What makes a better minibinder for a Jannaschia DUF6958 protein

This site asks a small helical protein to satisfy several kinds of chemistry at once. Aromatic and aliphatic side chains lie among arginines and loops with exposed backbone, so the binder must cover greasy surface without stranding polar groups. The target is a DUF6958 family protein from Jannaschia, possibly a single domain of it, and the binder has 74 residues.

Target: MTERIPCRTPANPEGGTSNIPAWKYDAFARAIRAALADGPMRQAEVKDAAAAHLTDEERAAMGSLGWHATTVRLEMEVRGDLRRLPGAPVRVALP

Starting binder: SREELKKLKKKLKEYIKEAKDLYKEMKEAERKLKNSGGMDEDERKFLEGMYKEYMRQFEEAVKLIEEAKKAIAQ

The two are predicted to dock like this:
């Protein structure tokens, strides 16, 4: 059975969710961690940097890369698996 | 000093670019909300959360722009 992950937003964690297949969450969470392994980066750069860490098969099956990158990043922030640094430009980092 | 002013002007340029990028993301989320016919309510609320994320980030960037402009003027 294909499991789905409800993805929340930090701004409204008790609100609605985007429910995505677990494999998509797992793939992008891994890719985002890989992209941030060498330190913080600008929030705007995460999509392209993380996509480079997906396999060819994962990219081909993902659908919208931008949507899934943002959706997973926001749920990672809710979970505490990613933190947003203060100030601008907005940067994110591993905890 | 001259170096401090150079740093402030560089930060101002970075803040303006950041604000423009955030504004684009905020408006895209707003557009999706306006075109959300047929979207279930849970997913619509998720988009509202996303819009709020970008709106707050945009407002903070604008605040930093104003502070930098003020500091440069001094």
């Amino acid at each position: 059975m294909t499991e789905r992950i409800p993805c929340r937003t930090p701004a409204n964690p008790e609100g609605g969710t985007s429910n995505i297949p677990a494999w998509k969450y797992d793939a992008f969470a891994r890719a985002i961690r890989a992209a941030l392994a060498d330190g913080p980066m600008r929030q705007a750069e995460v999509k392209d940097a993380a996509a480079a860490h997906l396999t060819d098969e994962e990219r081909a099956a993902m659908g919208s890369l931008g949507w899934h990158a943002t959706t997973v990043r926001l749920e990672m922030e809710v979970r505490g698996d990613l933190r947003r640094l203060p100030g601008a430009p907005v940067r994110v980092a591993l905890p | 000093s001259r170096e401090e002013l150079k740093k402030l002007k560089k930060k101002l340029k970075e803040y303006i670019k950041e604000a423009k990028d955030l504004y684009k993301e905020m408006k895209e989320a707003e557009r999706k909300l306006k075109n959300s016919g047929g979207m279930d309510e849970d997913e619509r609320k998720f988009l509202e959360g996303m819009y709020k994320e970008y709106m707050r980030q945009f407002e903070e960037a604008v605040k930093l722009i104003e502070e930098a402009k003020k500091a440069i003027a001094q």

All structures and binding effects here, however plausible, are computed rather than measured. Each design makes one swap in the reference, meaning the best binder so far.

1. Binder Phe46, on helix 2, nestles among target Cys7, Arg8, Thr9, Thr17, Ser18, Trp67 and Thr71. Which is predicted to bind more tightly, F46Y or the reference? The reference. Tyrosine gains Gly16 but loses Cys7, Arg8 and Thr71, suggesting that the pocket cannot take the added hydroxyl without displacing the ring.

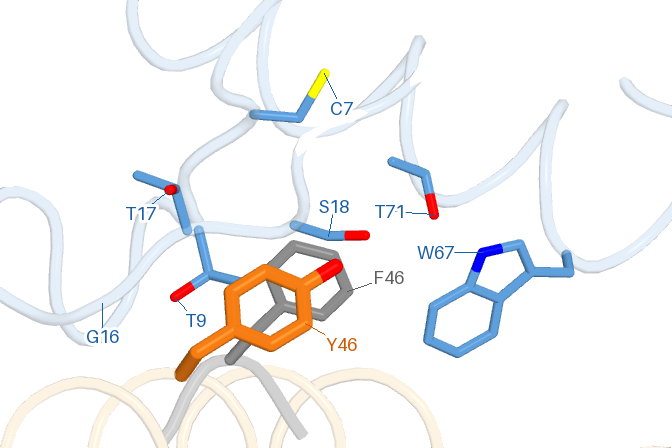
F46Y near target Cys7, Thr9, Trp67 and Thr71, with the old side chain gray, the new one orange and target residues blue. Dashes in these pictures mark polar contacts in a single prediction; the description keeps to bonds found in a majority of the models.

2. Binder Glu18, on helix 1, forms a salt bridge with target Arg42, rests on Pro89 and hydrogen-bonds to the Val90 backbone. Is E18D expected to enhance or reduce affinity? To enhance it, and the swap is kept. Aspartate preserves all three contacts, while binder Asp21 now meets target Ala44, Glu25 pairs with target Lys47, and Tyr54 hydrogen-bonds to target Arg73. The shorter acid may let the helices settle closer.

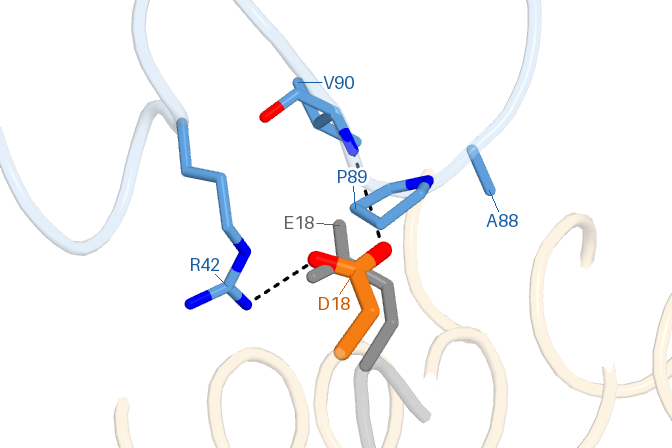
E18D beside target Arg42, Pro89 and Val90.

3. F46I puts a branched aliphatic side chain where the binder's ring lies between target Thr9 and Trp67. Would the modelled binding be weaker or stronger? Much weaker, most likely. No reliable bound arrangement emerges, so there are no new contacts to read. Greasiness alone seems insufficient; the pocket probably needs a broad, flat ring.

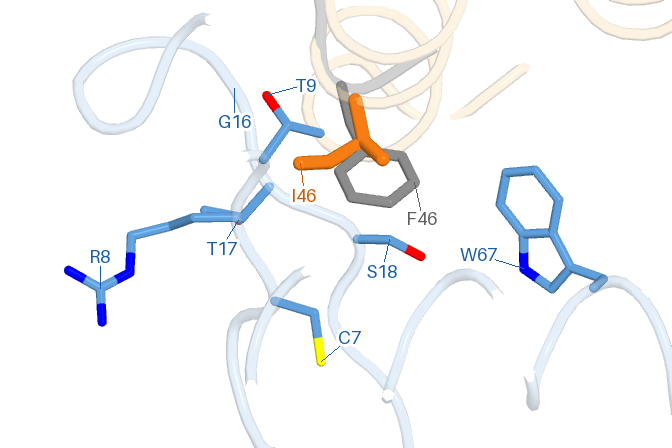
F46I drawn on the reference's pose, near target Cys7, Thr9 and Trp67.

4. Binder Lys32, on helix 1, only grazes target Trp67. Does K32Y make a better or a worse binder in the prediction? A far worse one. Tyrosine gets no better purchase on Trp67, and although binder Lys45 reaches target Gly16, binder Asp42 loses two hydrogen bonds to target Thr17. The ring may disturb the neighboring end of helix 2 while offering little in return.

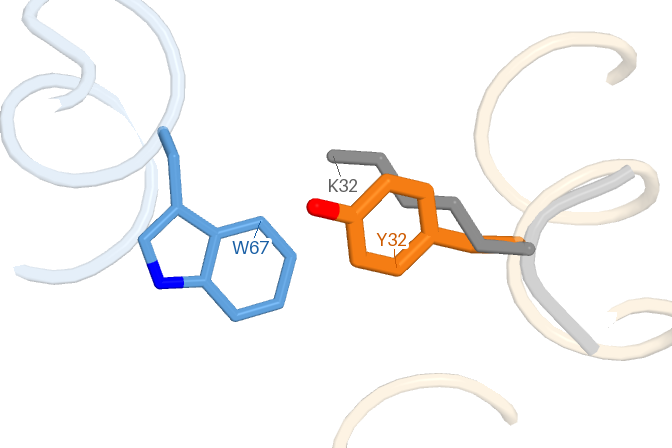
K32Y beside target Trp67.

5. Binder Glu25, on helix 1, pairs with target Lys47. Is E25Q predicted to be positive, negative or null for affinity? Strongly negative. Glutamine finds no lasting partner, binder Asp18 loses its bond to the target's Val90 backbone, and binder Glu53 ends up near the like-charged target Glu77. With size nearly unchanged, the missing charge is the likely cause.

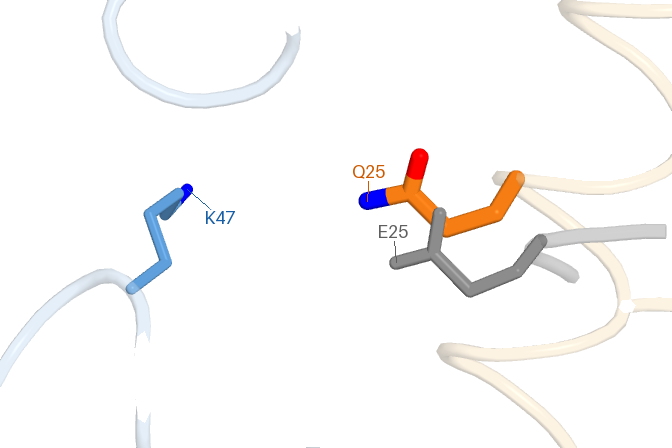
E25Q beside target Lys47.

6. F46T places a small polar residue where binder Phe46 touches target Cys7, Ser18 and Trp67. How does its predicted binding stack up against the reference? Far behind. The complex cannot be modelled with confidence. Threonine, like isoleucine, branches close to the backbone and presumably leaves much of the pocket empty.

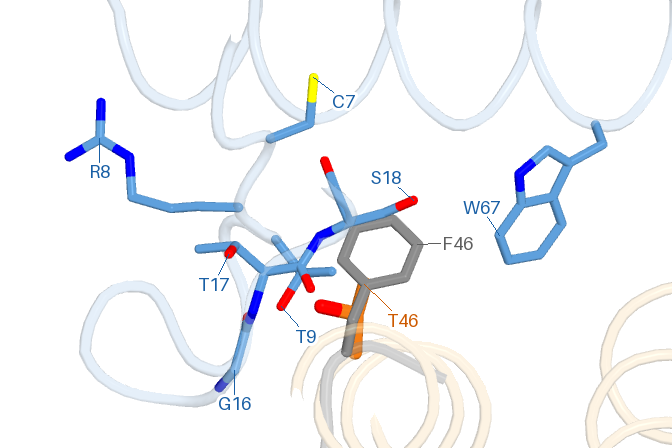
F46T drawn on the reference's pose, near target Cys7, Ser18 and Trp67.

7. Binder Leu22, on helix 1, brushes target Gln43 and Val90. Which should bind more tightly in the model, L22Q or the reference? The reference. Glutamine makes no steady contact, and three neighboring interactions vanish: binder Asp18 with the target's Val90 backbone, Asp21 with target Ala44, and Glu25 with target Lys47. Leucine may help seat this whole stretch of helix.

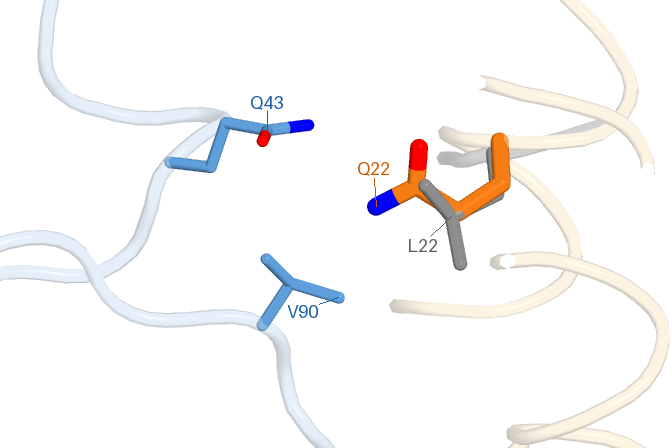
L22Q near target Gln43 and Val90.

8. Binder Asp42, early in helix 2, lies against target Gly16 and hydrogen-bonds to both the backbone and side chain of Thr17. Is D42S expected to raise or lower affinity? To raise it, and the swap joins the reference. Serine keeps both bonds to the Thr17 backbone but gives up the side-chain bond and Gly16. Lost contacts do not explain a gain; perhaps a neutral hydroxyl is easier to strip of water than a carboxylate.

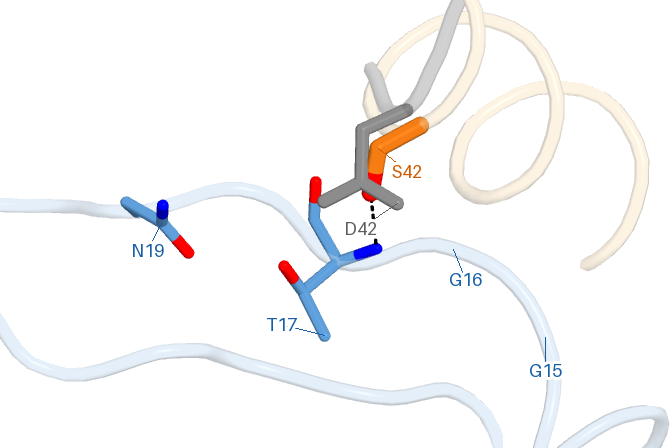
D42S against target Gly15, Gly16, Thr17 and Asn19.

9. Binder Glu43, on helix 2, makes only glancing contact with target Thr17 and Ser18. Would E43F be predicted to bind more weakly or more strongly? More strongly, so it is carried forward. Phenylalanine settles against Ser18 and Trp67. It probably extends the nonpolar cover over the tryptophan, where a charge had little to offer.

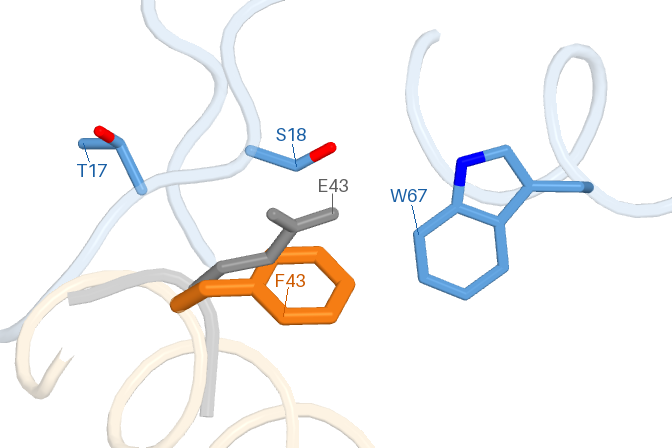
E43F near target Thr17, Ser18 and Trp67.

10. Binder Tyr54, on helix 2, rests on target Thr70 and hydrogen-bonds to Arg73. Is the computed result of Y54F a better or a worse binder? A much worse one. Phenylalanine holds neither contact, the binder shifts, and its Asp18 loses target Pro89 and the Val90 backbone. Since only the hydroxyl is removed, its bond to Arg73 probably helps fix the binder's orientation.

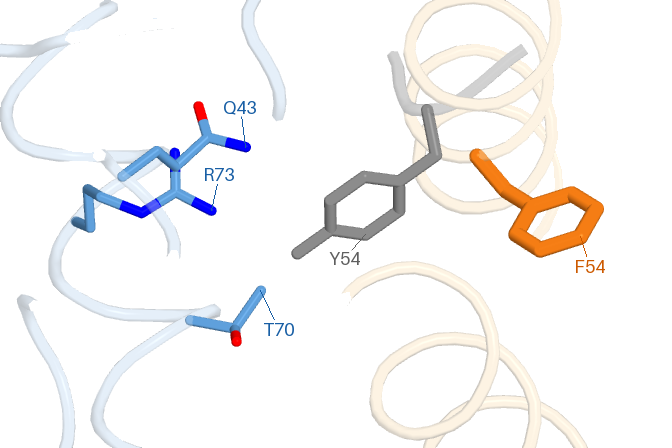
Y54F near target Gln43, Thr70 and Arg73.

11. Binder Gly49, on helix 2, skims target Thr9, Ala11 and Asn12. Does G49S rate as positive, negative or null for predicted affinity? Null, most likely, so glycine stays. Serine touches Thr9 and hydrogen-bonds to Asn12, and the bridge from binder Glu25 to target Lys47, which had lapsed, returns. However, binder Phe46 loses target Thr71, Met50 loses target Thr70, and Asp18 loses the target's Val90 backbone. Gains and losses may simply cancel.

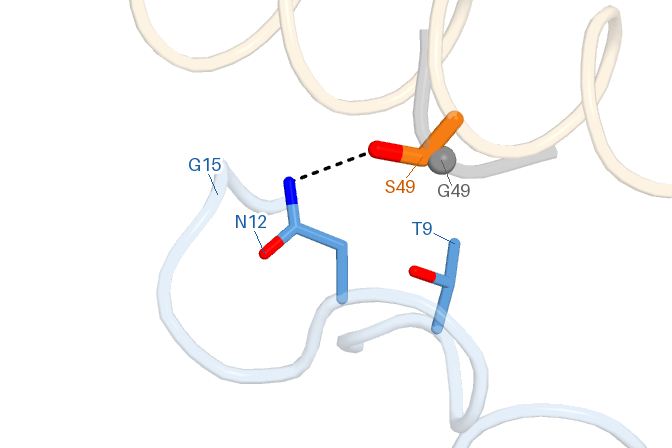
G49S beside target Thr9, Asn12 and Gly15.

12. Binder Leu47, on helix 2, leans on target Trp67. Where does L47Q stand against the reference on modelled binding? Well behind, by a large margin. Glutamine hardly reaches the tryptophan, binder Met50 also loses it, and binder Asp18 again parts from the target's Val90 backbone. A polar amide is probably a poor substitute for leucine against an indole ring.

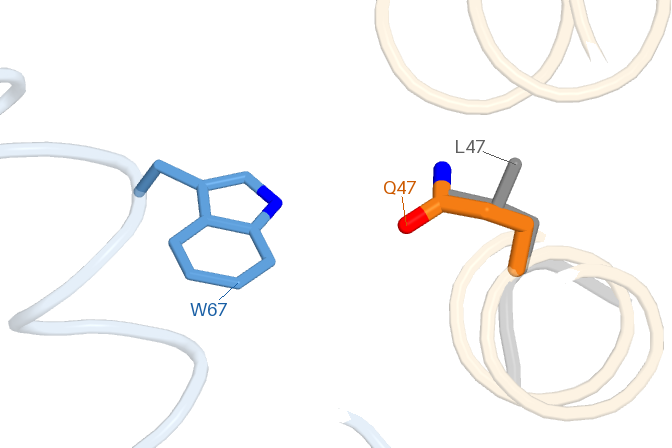
L47Q beside target Trp67.

13. Binder Phe46 still sits among target Cys7, Thr9, Trp67 and Thr71, now with Ser42 and Phe43 nearby. In this setting, which is predicted to bind more tightly, F46T or the reference? The reference, by far. Again no dependable complex is found. The added ring at binder position 43 apparently cannot stand in for the one in the pocket.

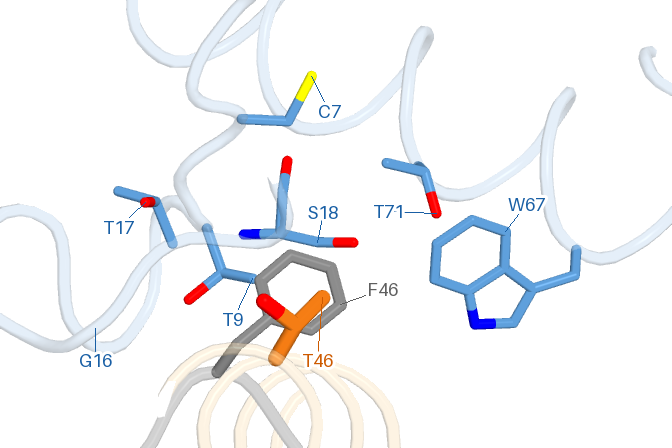
F46T near target Cys7, Thr9, Trp67 and Thr71.

14. Binder Glu53, on helix 2, touches target Pro10, Ala11 and Leu74, hydrogen-bonds to the Ala11 backbone and forms a salt bridge with Arg84. Is E53V expected to enhance or reduce affinity? To enhance it, and valine is retained. Both polar interactions go, but the three packing contacts remain, and binder Leu22 closes onto target Val90. This mostly nonpolar patch seems to favor a compact hydrophobe over an acid, even one with a partner.

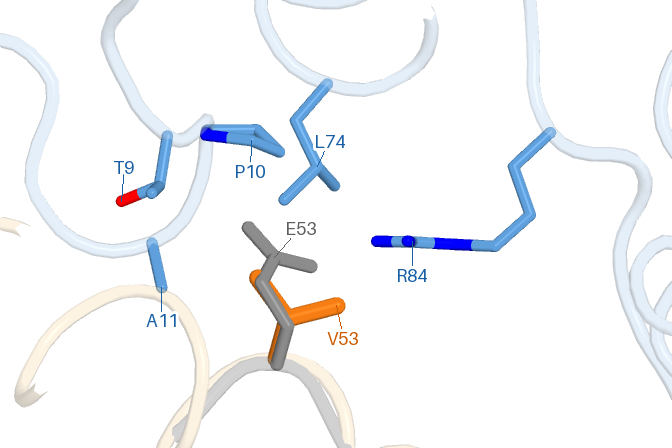
E53V among target Pro10, Ala11, Leu74 and Arg84.

15. Binder Arg56, on helix 2, just reaches target Ala11. Would R56K weaken or strengthen the computed binding? Probably neither; the two are roughly equal, and arginine stays. Lysine has no persistent target contact, but it keeps the charge, and there seems to be little to lose at this edge.

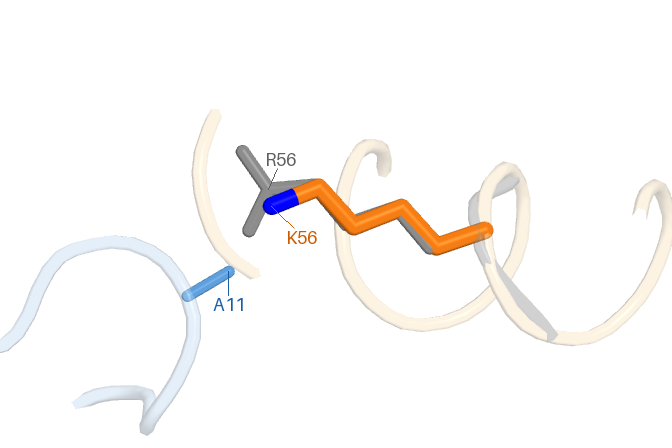
R56K near target Ala11.

16. Binder Gln57, on helix 2, hydrogen-bonds to target Gln43 and lies against Arg84 and Val90. Should Q57N give a better or a worse binder in the model? A worse one. Asparagine keeps Val90 and bonds to Arg84 instead of Gln43, while binder Glu60 gains contacts with target Arg84 and Gly87. The shorter amide probably cannot reach Gln43, and the new contacts appear not to compensate.

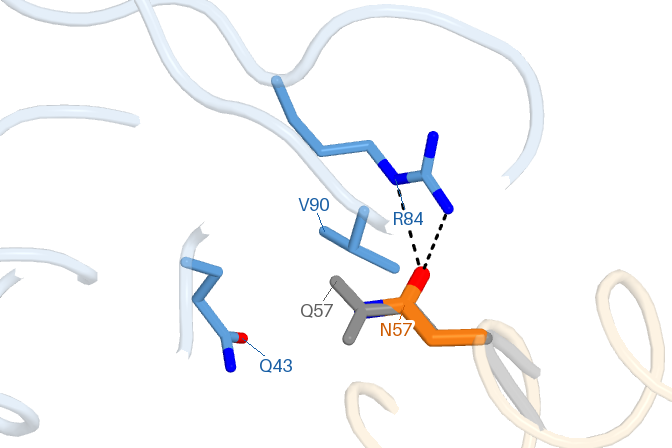
Q57N among target Gln43, Arg84 and Val90.

17. Binder Met50, on helix 2, spans target Trp67, Thr70 and Leu74. Is M50G predicted to be positive, negative or null for affinity? Null, most likely, and methionine remains. Glycine gives up all three contacts and merely grazes Thr9. The contacts do not explain why removing so much side chain costs so little.

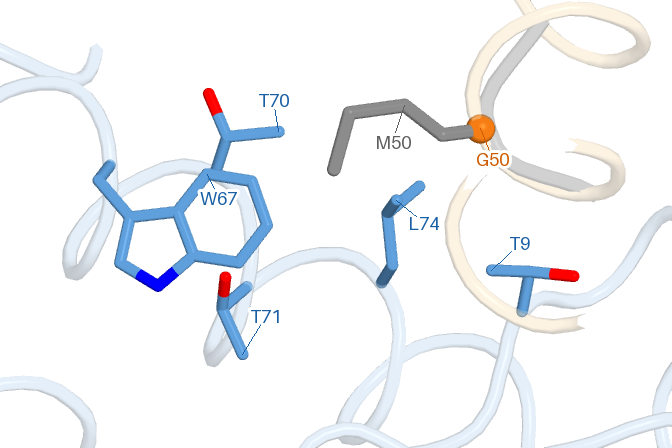
M50G near target Thr9, Trp67, Thr70 and Leu74.

The best design overall carries E18D/D42S/E43F/E53V. It is predicted to bind far better than the starting binder, with a confidently modelled interface.

Final binder: SREELKKLKKKLKEYIKDAKDLYKEMKEAERKLKNSGGMDESFRKFLEGMYKVYMRQFEEAVKLIEEAKKAIAQ

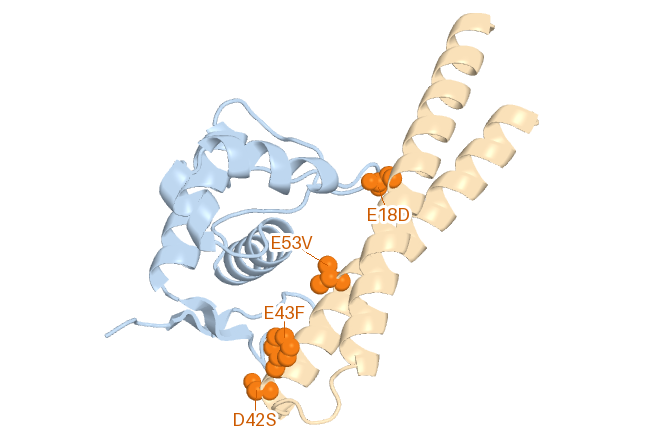
The final complex, with the target pale blue, the binder pale orange and side chains that differ from the start as orange spheres.

The predictions favor a binder built around Phe46, whose plain ring fills the pocket by target Cys7, Thr9 and Trp67; tyrosine fits less well, and isoleucine and threonine fare far worse. Around it, they favor nonpolar side chains: binder Phe43 and Leu47 on target Trp67, and Val53 on target Pro10, Ala11 and Leu74. Binder Leu22 suits target Val90.

The preferred polar groups are specific: a short acid at binder position 18 for target Arg42, serine at 42 for the target's Thr17 backbone, the Tyr54 hydroxyl for target Arg73, and glutamine's reach at 57 for target Gln43. An acid at binder position 25 is also favored, although its bridge to target Lys47 comes and goes. Binder positions 49, 50 and 56 tolerate the swaps tried. The predictions advise against glutamine at 22, 25 or 47, tyrosine at 32, and keeping an acid at 42 or 53 merely because it makes more polar contacts.